# Design review: a minibinder against a YwqJ-related putative deaminase

Target, a YwqJ-related putative deaminase from Pectobacteriaceae: MHNPSSWVDPFGLAGCSKELAQRKAQELRDSVTSNTQRSKLPRATSAVVDKATGKVYYGFSGRPLPNSIHPHLAERMPSPSLERWPVQNCAEFKGVNQALLDGSRLENLEVHTVKTISGDAFPMCSNCQTTIFGTIVTSG

Starting binder, 86 residues: MEIRKSDYLYAFLEFENGKVKSVEFEDDETDEKIEFDVNDVPIKLEEKGDKYILTVDGKSYELDKEDFSEHGNYLYSDILVELKEI

Predicted complex (target, then binder):
Amino acid sequence: MHNPSSWVDPFGLAGCSKELAQRKAQELRDSVTSNTQRSKLPRATSAVVDKATGKVYYGFSGRPLPNSIHPHLAERMPSPSLERWPVQNCAEFKGVNQALLDGSRLENLEVHTVKTISGDAFPMCSNCQTTIFGTIVTSG
Amino acid sequence: MEIRKSDYLYAFLEFENGKVKSVEFEDDETDEKIEFDVNDVPIKLEEKGDKYILTVDGKSYELDKEDFSEHGNYLYSDILVELKEI
Repeated sequence: MHNPSSWVDPFGLAGCSKELAQRKAQELRDSVTSNTQRSKLPRATSAVVDKATGKVYYGFSGRPLPNSIHPHLAERMPSPSLERWPVQNCAEFKGVNQALLDGSRLENLEVHTVKTISGDAFPMCSNCQTTIFGTIVTSG
Repeated sequence: MEIRKSDYLYAFLEFENGKVKSVEFEDDETDEKIEFDVNDVPIKLEEKGDKYILTVDGKSYELDKEDFSEHGNYLYSDILVELKEI
């Protein structure tokens, strides 16, 4: 936070400020880059925080794909996929799916995804824009 | 057309009738994409053990099969791949 007198823009700060999900995604990213060959790193690393429970869920892009998909995601998944990969490939999807299967509500989920190698914020792909709609995405 | 100097790219291969039709590389650092199409240059994908041998316009590259997954008529890299010219 850089300006206390700007409370007229608190949601802008929430959209631009660092969040717990961002911190957890960076922590996981730092861990995996330290412990994994560069040529074996996933494209994306995601953290999902349930703001109601404080629980954190993680996802990496790629395999393995989830065995079970929560009905709320299943009904929203584009068919066919809007990308050259299946919807379930996305790091965000995996983290949100785990949270929902554990009883979370979509509106309580804060999601942050980074490019695993650089740590830069990684915007949602086309599939996730509809599939996880209703979550709070802080990575774009 | 120049492939970026990054050693690590995402690779996407499109197939038509069981044959490679195009290959696209996406640079992880810049998000730049470069695509080759069989109508423009010769492209061939061969399998050799646990490797793919990708030939684009006369240059051959070795890729690990374990880095790729299938979706529809695409073969895409799940992770960053290193282009290892052979």

The target site is mostly loop and rich in positive charge, with Arg38, Lys40, Arg43, Arg63, Arg84 and Lys115 facing the binder. Target Leu41, Trp85, Pro86 and Ile117 offer nonpolar surface. The binder meets the site with strands and loops bearing many acidic and aromatic side chains. All structures and binding outcomes here are computed predictions, not measurements.

## 1. Y8L + E24Q

Y8L + E24Q leaves predicted binding about the same as in the starting design. In a binder loop, Leu8 rests against target Arg38 and Ser39 as tyrosine does. On strand 2, Gln24 replaces a salt bridge to target Arg84 with a hydrogen bond and packing, which may compensate for the lost charge. Neither edit is kept.

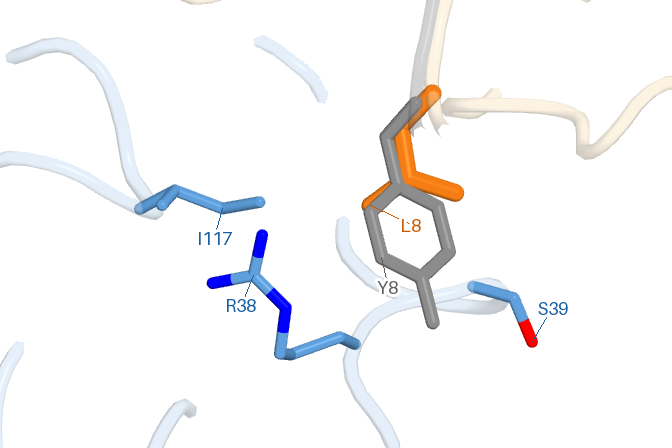
Y8L near target Arg38, Ser39 and Ile117, with the old side chain gray, the new one orange and target residues blue. The close-ups each come from a single predicted structure, whose polar contacts are dashed; the text follows the consensus of the predictions, so the two can differ.

## 2. E26F + D28L

E26F + D28L scores level with the starting design and is set aside. Binder position 26, on strand 2, loses its salt bridge to target Arg43, and phenylalanine finds no lasting partner. In the adjoining loop, Leu28 replaces a loosely engaged aspartate, lying against target Arg43, Lys115 and Phe122 and making a backbone hydrogen bond to Lys115. The loss and gain may cancel.

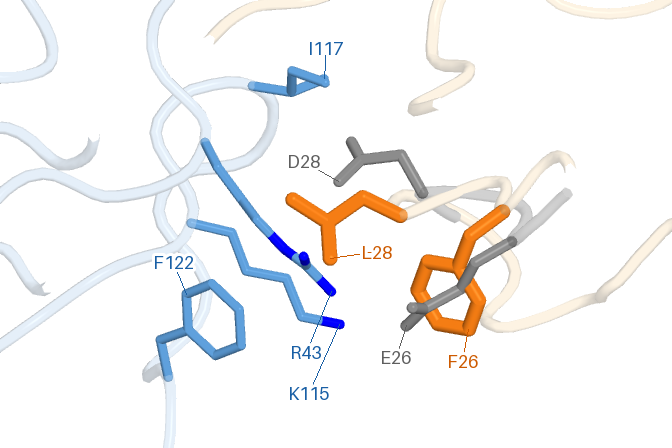
D28L and E26F with target Arg43, Lys115, Ile117 and Phe122.

## 3. D64N + Y74V

With D64N + Y74V, predicted binding is essentially unchanged, so the starting design stays. Binder position 64, on strand 6, gives up only a marginal contact with target Lys40. On strand 8, Val74 still meets target Arg84, suggesting that a small nonpolar side chain can stand in for the ring.

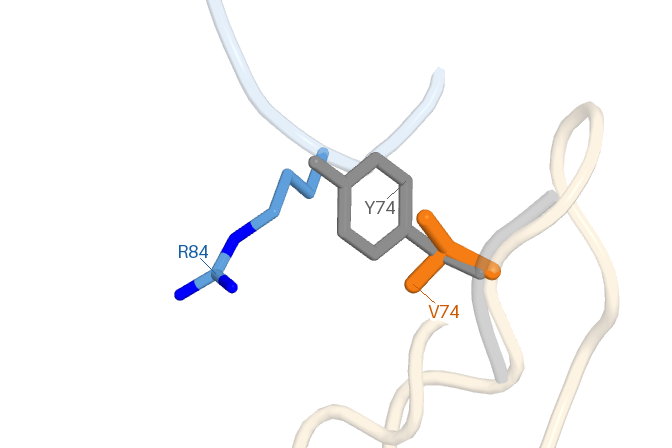
Y74V beside target Arg84.

## 4. F12V + I79G

F12V + I79G is predicted to boost binding, and this becomes the best design so far. On binder strand 1, Val12 keeps contact with target Arg84 but no longer reaches Trp85. The binder's loop residue Ile79 lies against target Lys40 and Leu41, whereas glycine only grazes Leu41, Pro42 and Arg43.

Lost contacts alone do not explain the gain. Glycine may let the loop settle differently: binder Leu80 now shares a backbone hydrogen bond with target Leu41, and binder Asp28 forms a salt bridge with target Arg38. Both edits are carried forward, with their separate contributions unknown.

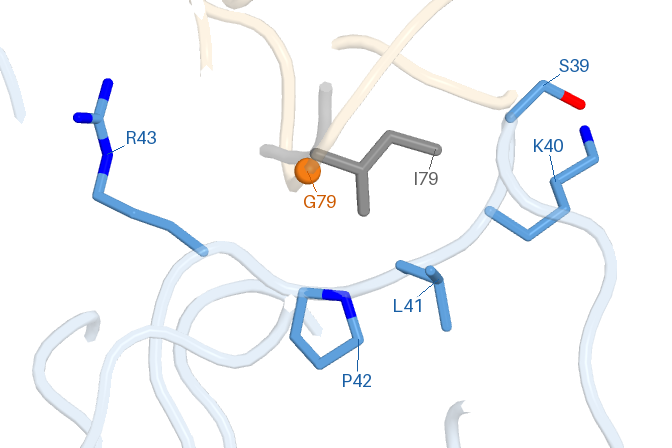
I79G along the target stretch from Ser39 to Arg43.

## 5. D28E + L80P

D28E + L80P scores about even with the best design so far and is not retained. Binder Glu28 exchanges the salt bridge to target Arg38 for contact with Ile117. Binder Pro80, which has no backbone NH, loses the hydrogen bond to target Leu41 and leucine's close fit against Arg38 and Ile117. The contacts do not show why these loop changes cost so little.

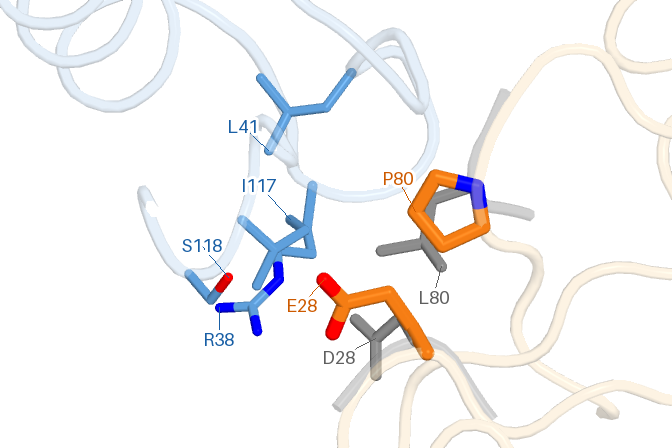
L80P and D28E with target Arg38, Leu41, Ile117 and Ser118.

## 6. D67Y + Y74Q

Predicted binding is sharply reduced by D67Y + Y74Q, and the pair is dropped. In a binder loop, Tyr67 replaces the salt bridge to target Lys40 with a hydrogen bond and packing. Binder Gln74 still touches target Arg84. Tyrosine and valine are both tolerated at 74, so polar glutamine may be a poorer cover for the arginine's hydrocarbon stem, but this trial cannot separate the edits.

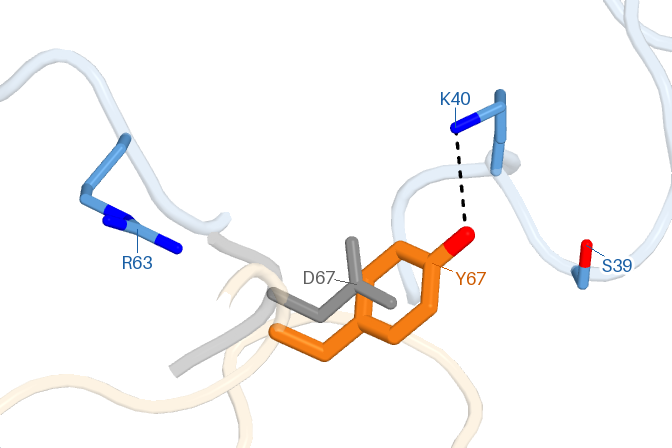
D67Y near target Ser39, Lys40 and Arg63.

## 7. D28K + E82T

D28K + E82T scores below the best design so far. Binder Lys28 reaches target Ile117, but loses the salt bridge to Arg38 and brings a positive charge close to Arg43. On strand 9, Thr82 gives up only a faint contact with target Ser39. Charge repulsion is the likelier cause, and neither edit is kept.

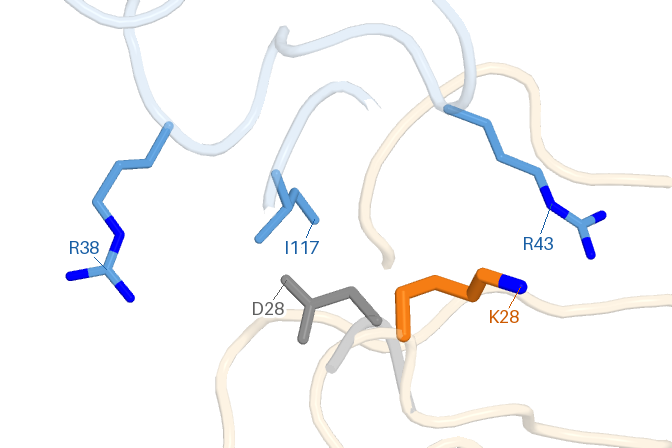
D28K among target Arg38, Arg43 and Ile117.

## 8. Y10W + D78W

Y10W + D78W makes no clear difference to predicted binding and is left behind. On binder strand 1, Trp10 leans on target Arg43 as tyrosine does. In the loop, Trp78 covers target Gly62 and Arg63 but forfeits the Arg63 salt bridge, and binder Ser69 loses its hydrogen bond to that arginine. Broader packing and a new salt bridge from binder Asp28 to target Arg43 may offset this.

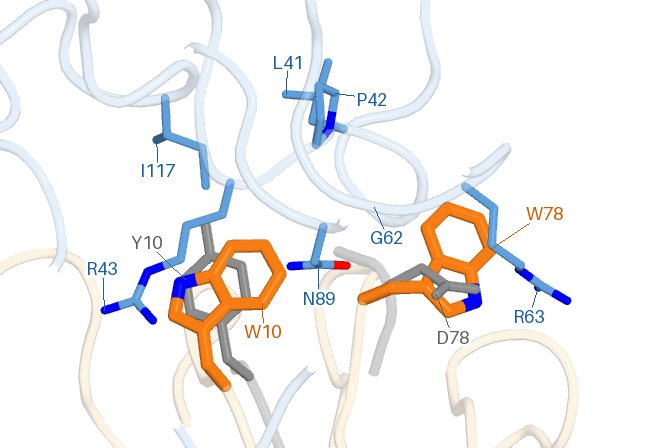
D78W and Y10W with target residues including Arg43, Gly62 and Arg63.

## 9. D31Q + H71W

D31Q + H71W is predicted to diminish binding, so the best design so far stands. On binder strand 3, Gln31 turns the salt bridge to target Lys115 into a hydrogen bond with packing. On strand 7, Trp71 keeps histidine's contacts with target Arg84, Trp85 and Pro86 and adds Ser81. Either the missing charge or the bulkier ring could be responsible.

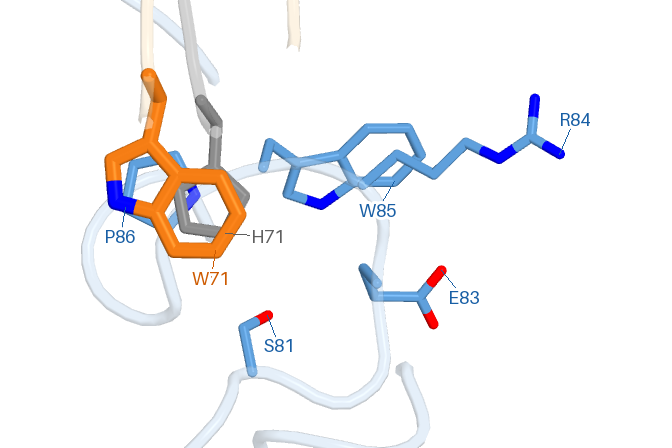
H71W beside target Ser81, Glu83, Arg84, Trp85 and Pro86.

## 10. F68I + D78E

With F68I + D78E, predicted binding is reduced, and both edits are discarded. Binder position 68, on strand 7, only brushes target Arg63 before and after. Binder Glu78 keeps the salt bridge to target Arg63, adding a hydrogen bond to its backbone and contact with Gly62. These apparently favorable contacts leave the decline unexplained.

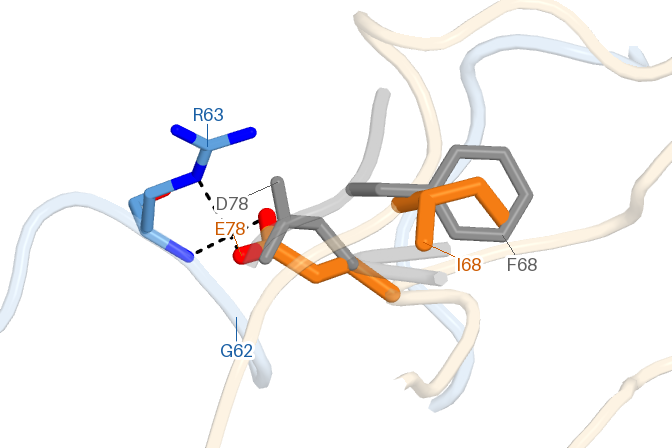
D78E and F68I near target Gly62 and Arg63.

## 11. F68H + L80P

F68H + L80P scores on a par with the best design so far, which stays in place. Binder His68 remains at the fringe of target Arg63. Binder Pro80 again loses the backbone hydrogen bond, but this time nestles against target Leu41 and Ile117. A new salt bridge from binder Asp7 to target Arg38 may help compensate.

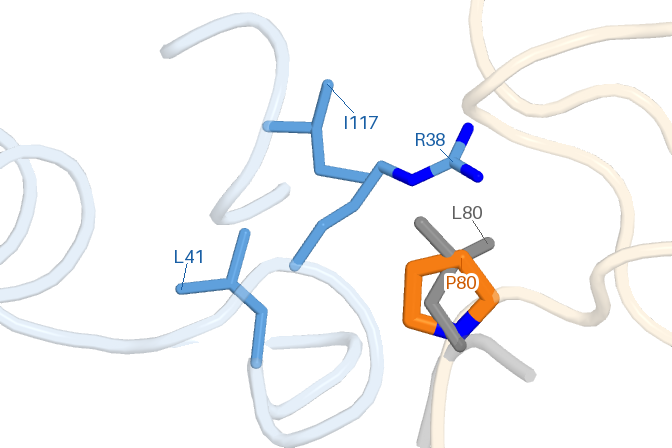
L80P with target Arg38, Leu41 and Ile117.

## 12. D28Y + D78Q

Predicted binding is about unchanged after D28Y + D78Q, and the edits are not carried forward. Binder Tyr28 hydrogen bonds to target Arg38 and touches Ile117. Binder Gln78 lies along target Gly62 and Arg63, hydrogen bonding to the latter's backbone. Each gives up a salt bridge, suggesting that neutral side chains can serve in these loops when they make other contacts.

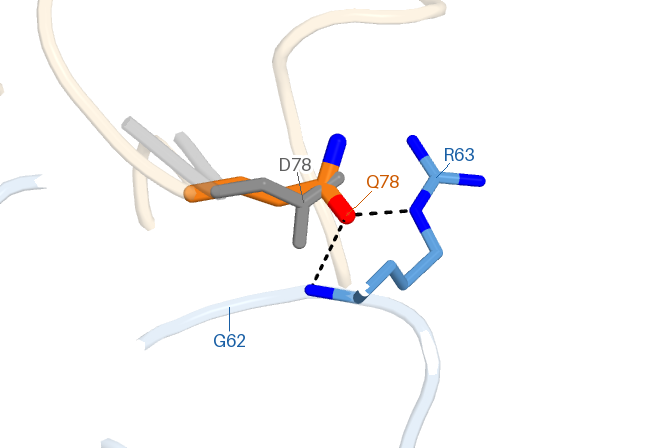
D78Q beside target Gly62 and Arg63.

## 13. Y76F + L80W

Y76F + L80W scores below the best design so far and is dropped. On binder strand 8, Phe76 lacks the hydroxyl but stays against target Trp85 and Pro86 and also meets Asn89. Binder Trp80 preserves the backbone bond to target Leu41 and contact with Ile117, while shifting from Arg38 to Arg43. No interface hydrogen bond disappears, so the cause is unclear, though tryptophan may be too bulky for this loop.

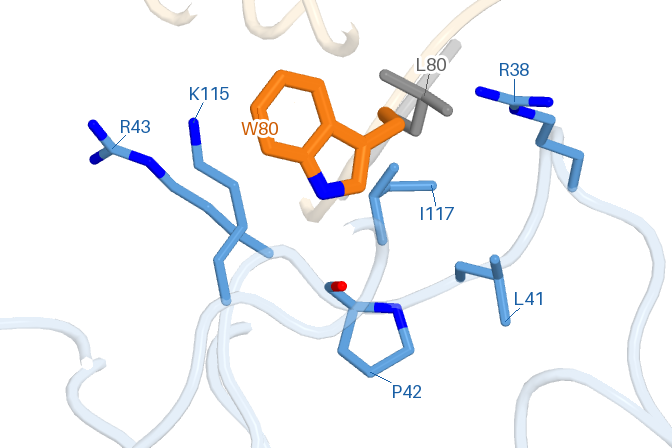
L80W with target residues including Arg38, Leu41, Arg43 and Ile117.

## 14. E24Y + E26I

E24Y + E26I leaves predicted binding roughly where it is, and neither edit is adopted. On binder strand 2, Tyr24 and Ile26 rest against target Arg84 and Arg43, respectively, in place of salt bridges. Binder Tyr10 gains contact with target Trp85 and a hydrogen bond to Asn89. Together, these contacts seem to make up for the lost charges.

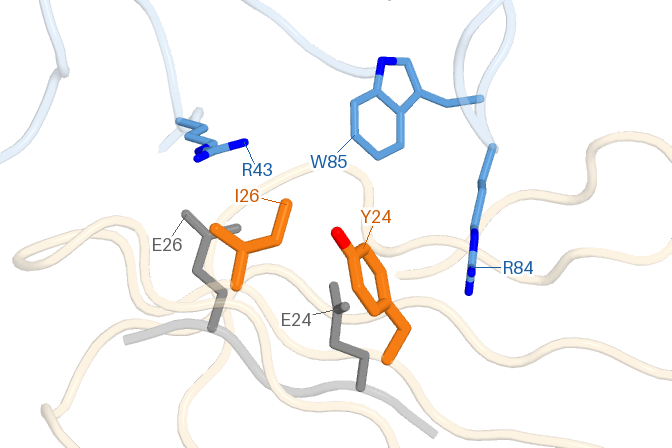
E26I and E24Y with target Arg43, Arg84 and Trp85.

## 15. Y10I + D67Y

Predicted binding is improved by Y10I + D67Y, and both edits enter the best design so far. Binder Ile10 maintains contact with target Arg43. Binder Tyr67 trades the salt bridge to target Lys40 for packing against that lysine and a hydrogen bond to the Ser39 backbone. Binder Glu66 also loses its Lys40 salt bridge, while binder Asp28 gains one to target Arg43 and a backbone hydrogen bond to Lys115.

Because trial 6 also contains D67Y, its steep decline probably reflects Y74Q or that particular combination. Neither edit here is tested alone, so the gain belongs to the pair.

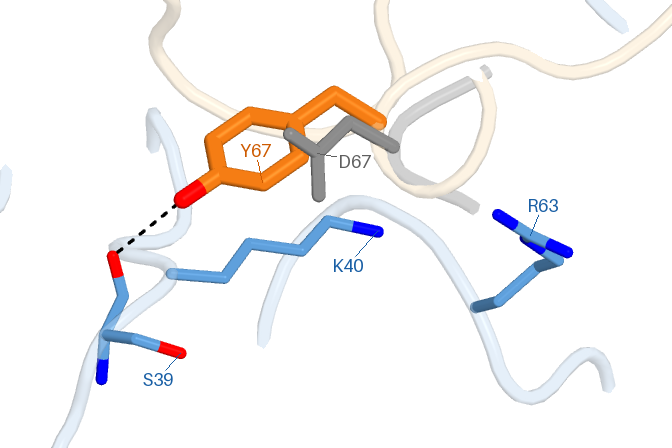
D67Y with target Ser39, Lys40 and Arg63.

## 16. F68E + Y76L

F68E + Y76L scores far below the best design so far and is not kept. Before the edits, binder Phe68 makes a backbone hydrogen bond to target Arg63, and binder Tyr76 sits against target Trp85 and Pro86. The variant cannot be placed reliably on the target, so its contacts are unknown. Leucine may fit that patch less well than a flat ring, or glutamate may unsettle strand 7.

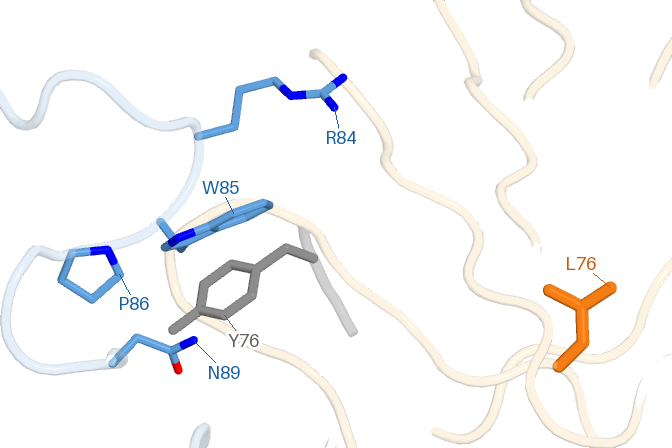
Y76L, overlaid on the earlier design's pose, with target Arg84, Trp85, Pro86 and Asn89.

## The resulting design

The best design overall comes from trial 15 and carries Y10I + F12V + D67Y + I79G. It scores far above the start, and its interface is predicted with confidence.

Final sequence: MEIRKSDYLIAVLEFENGKVKSVEFEDDETDEKIEFDVNDVPIKLEEKGDKYILTVDGKSYELDKEYFSEHGNYLYSDGLVELKEI

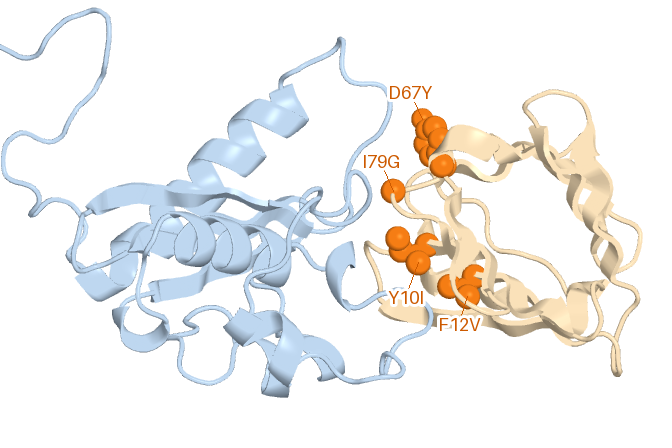
The whole final complex, with the target pale blue, the binder pale orange and side chains that differ from the start as orange spheres.

## What this target wants from a binder

The predictions favor a mix of acidic and nonpolar side chains against the target's basic loops. Binder Glu24 pairs with target Arg84, Glu26 and Asp28 with target Arg43, Asp31 with target Lys115, and Asp78 with target Lys40 and Arg63. Positions 24, 26, 28 and 78 accept neutral replacements in the pairs tried, generally with other contacts gained. Asp31 is safer left acidic.

Around target Arg84, Trp85 and Pro86, the favored binder has His71, an aromatic Tyr76, and tyrosine or valine at 74. Binder Glu66, Phe68 and Ser69 hydrogen bond to target Arg63. Along target Ser39 to Arg43, the predictions favor Tyr67 and a flexible Gly79, introduced with the compact nonpolar Ile10 and Val12, respectively. Binder Leu80 adds nonpolar contact and a backbone hydrogen bond, though proline is tolerated.

The predictions argue against positive charge at binder position 28, tryptophan at 71 or 80, and F68I + D78E, and most strongly against glutamine at 74 alongside Tyr67 and against F68E + Y76L. Each warning rests on paired edits, so any blame placed on a single residue is an inference.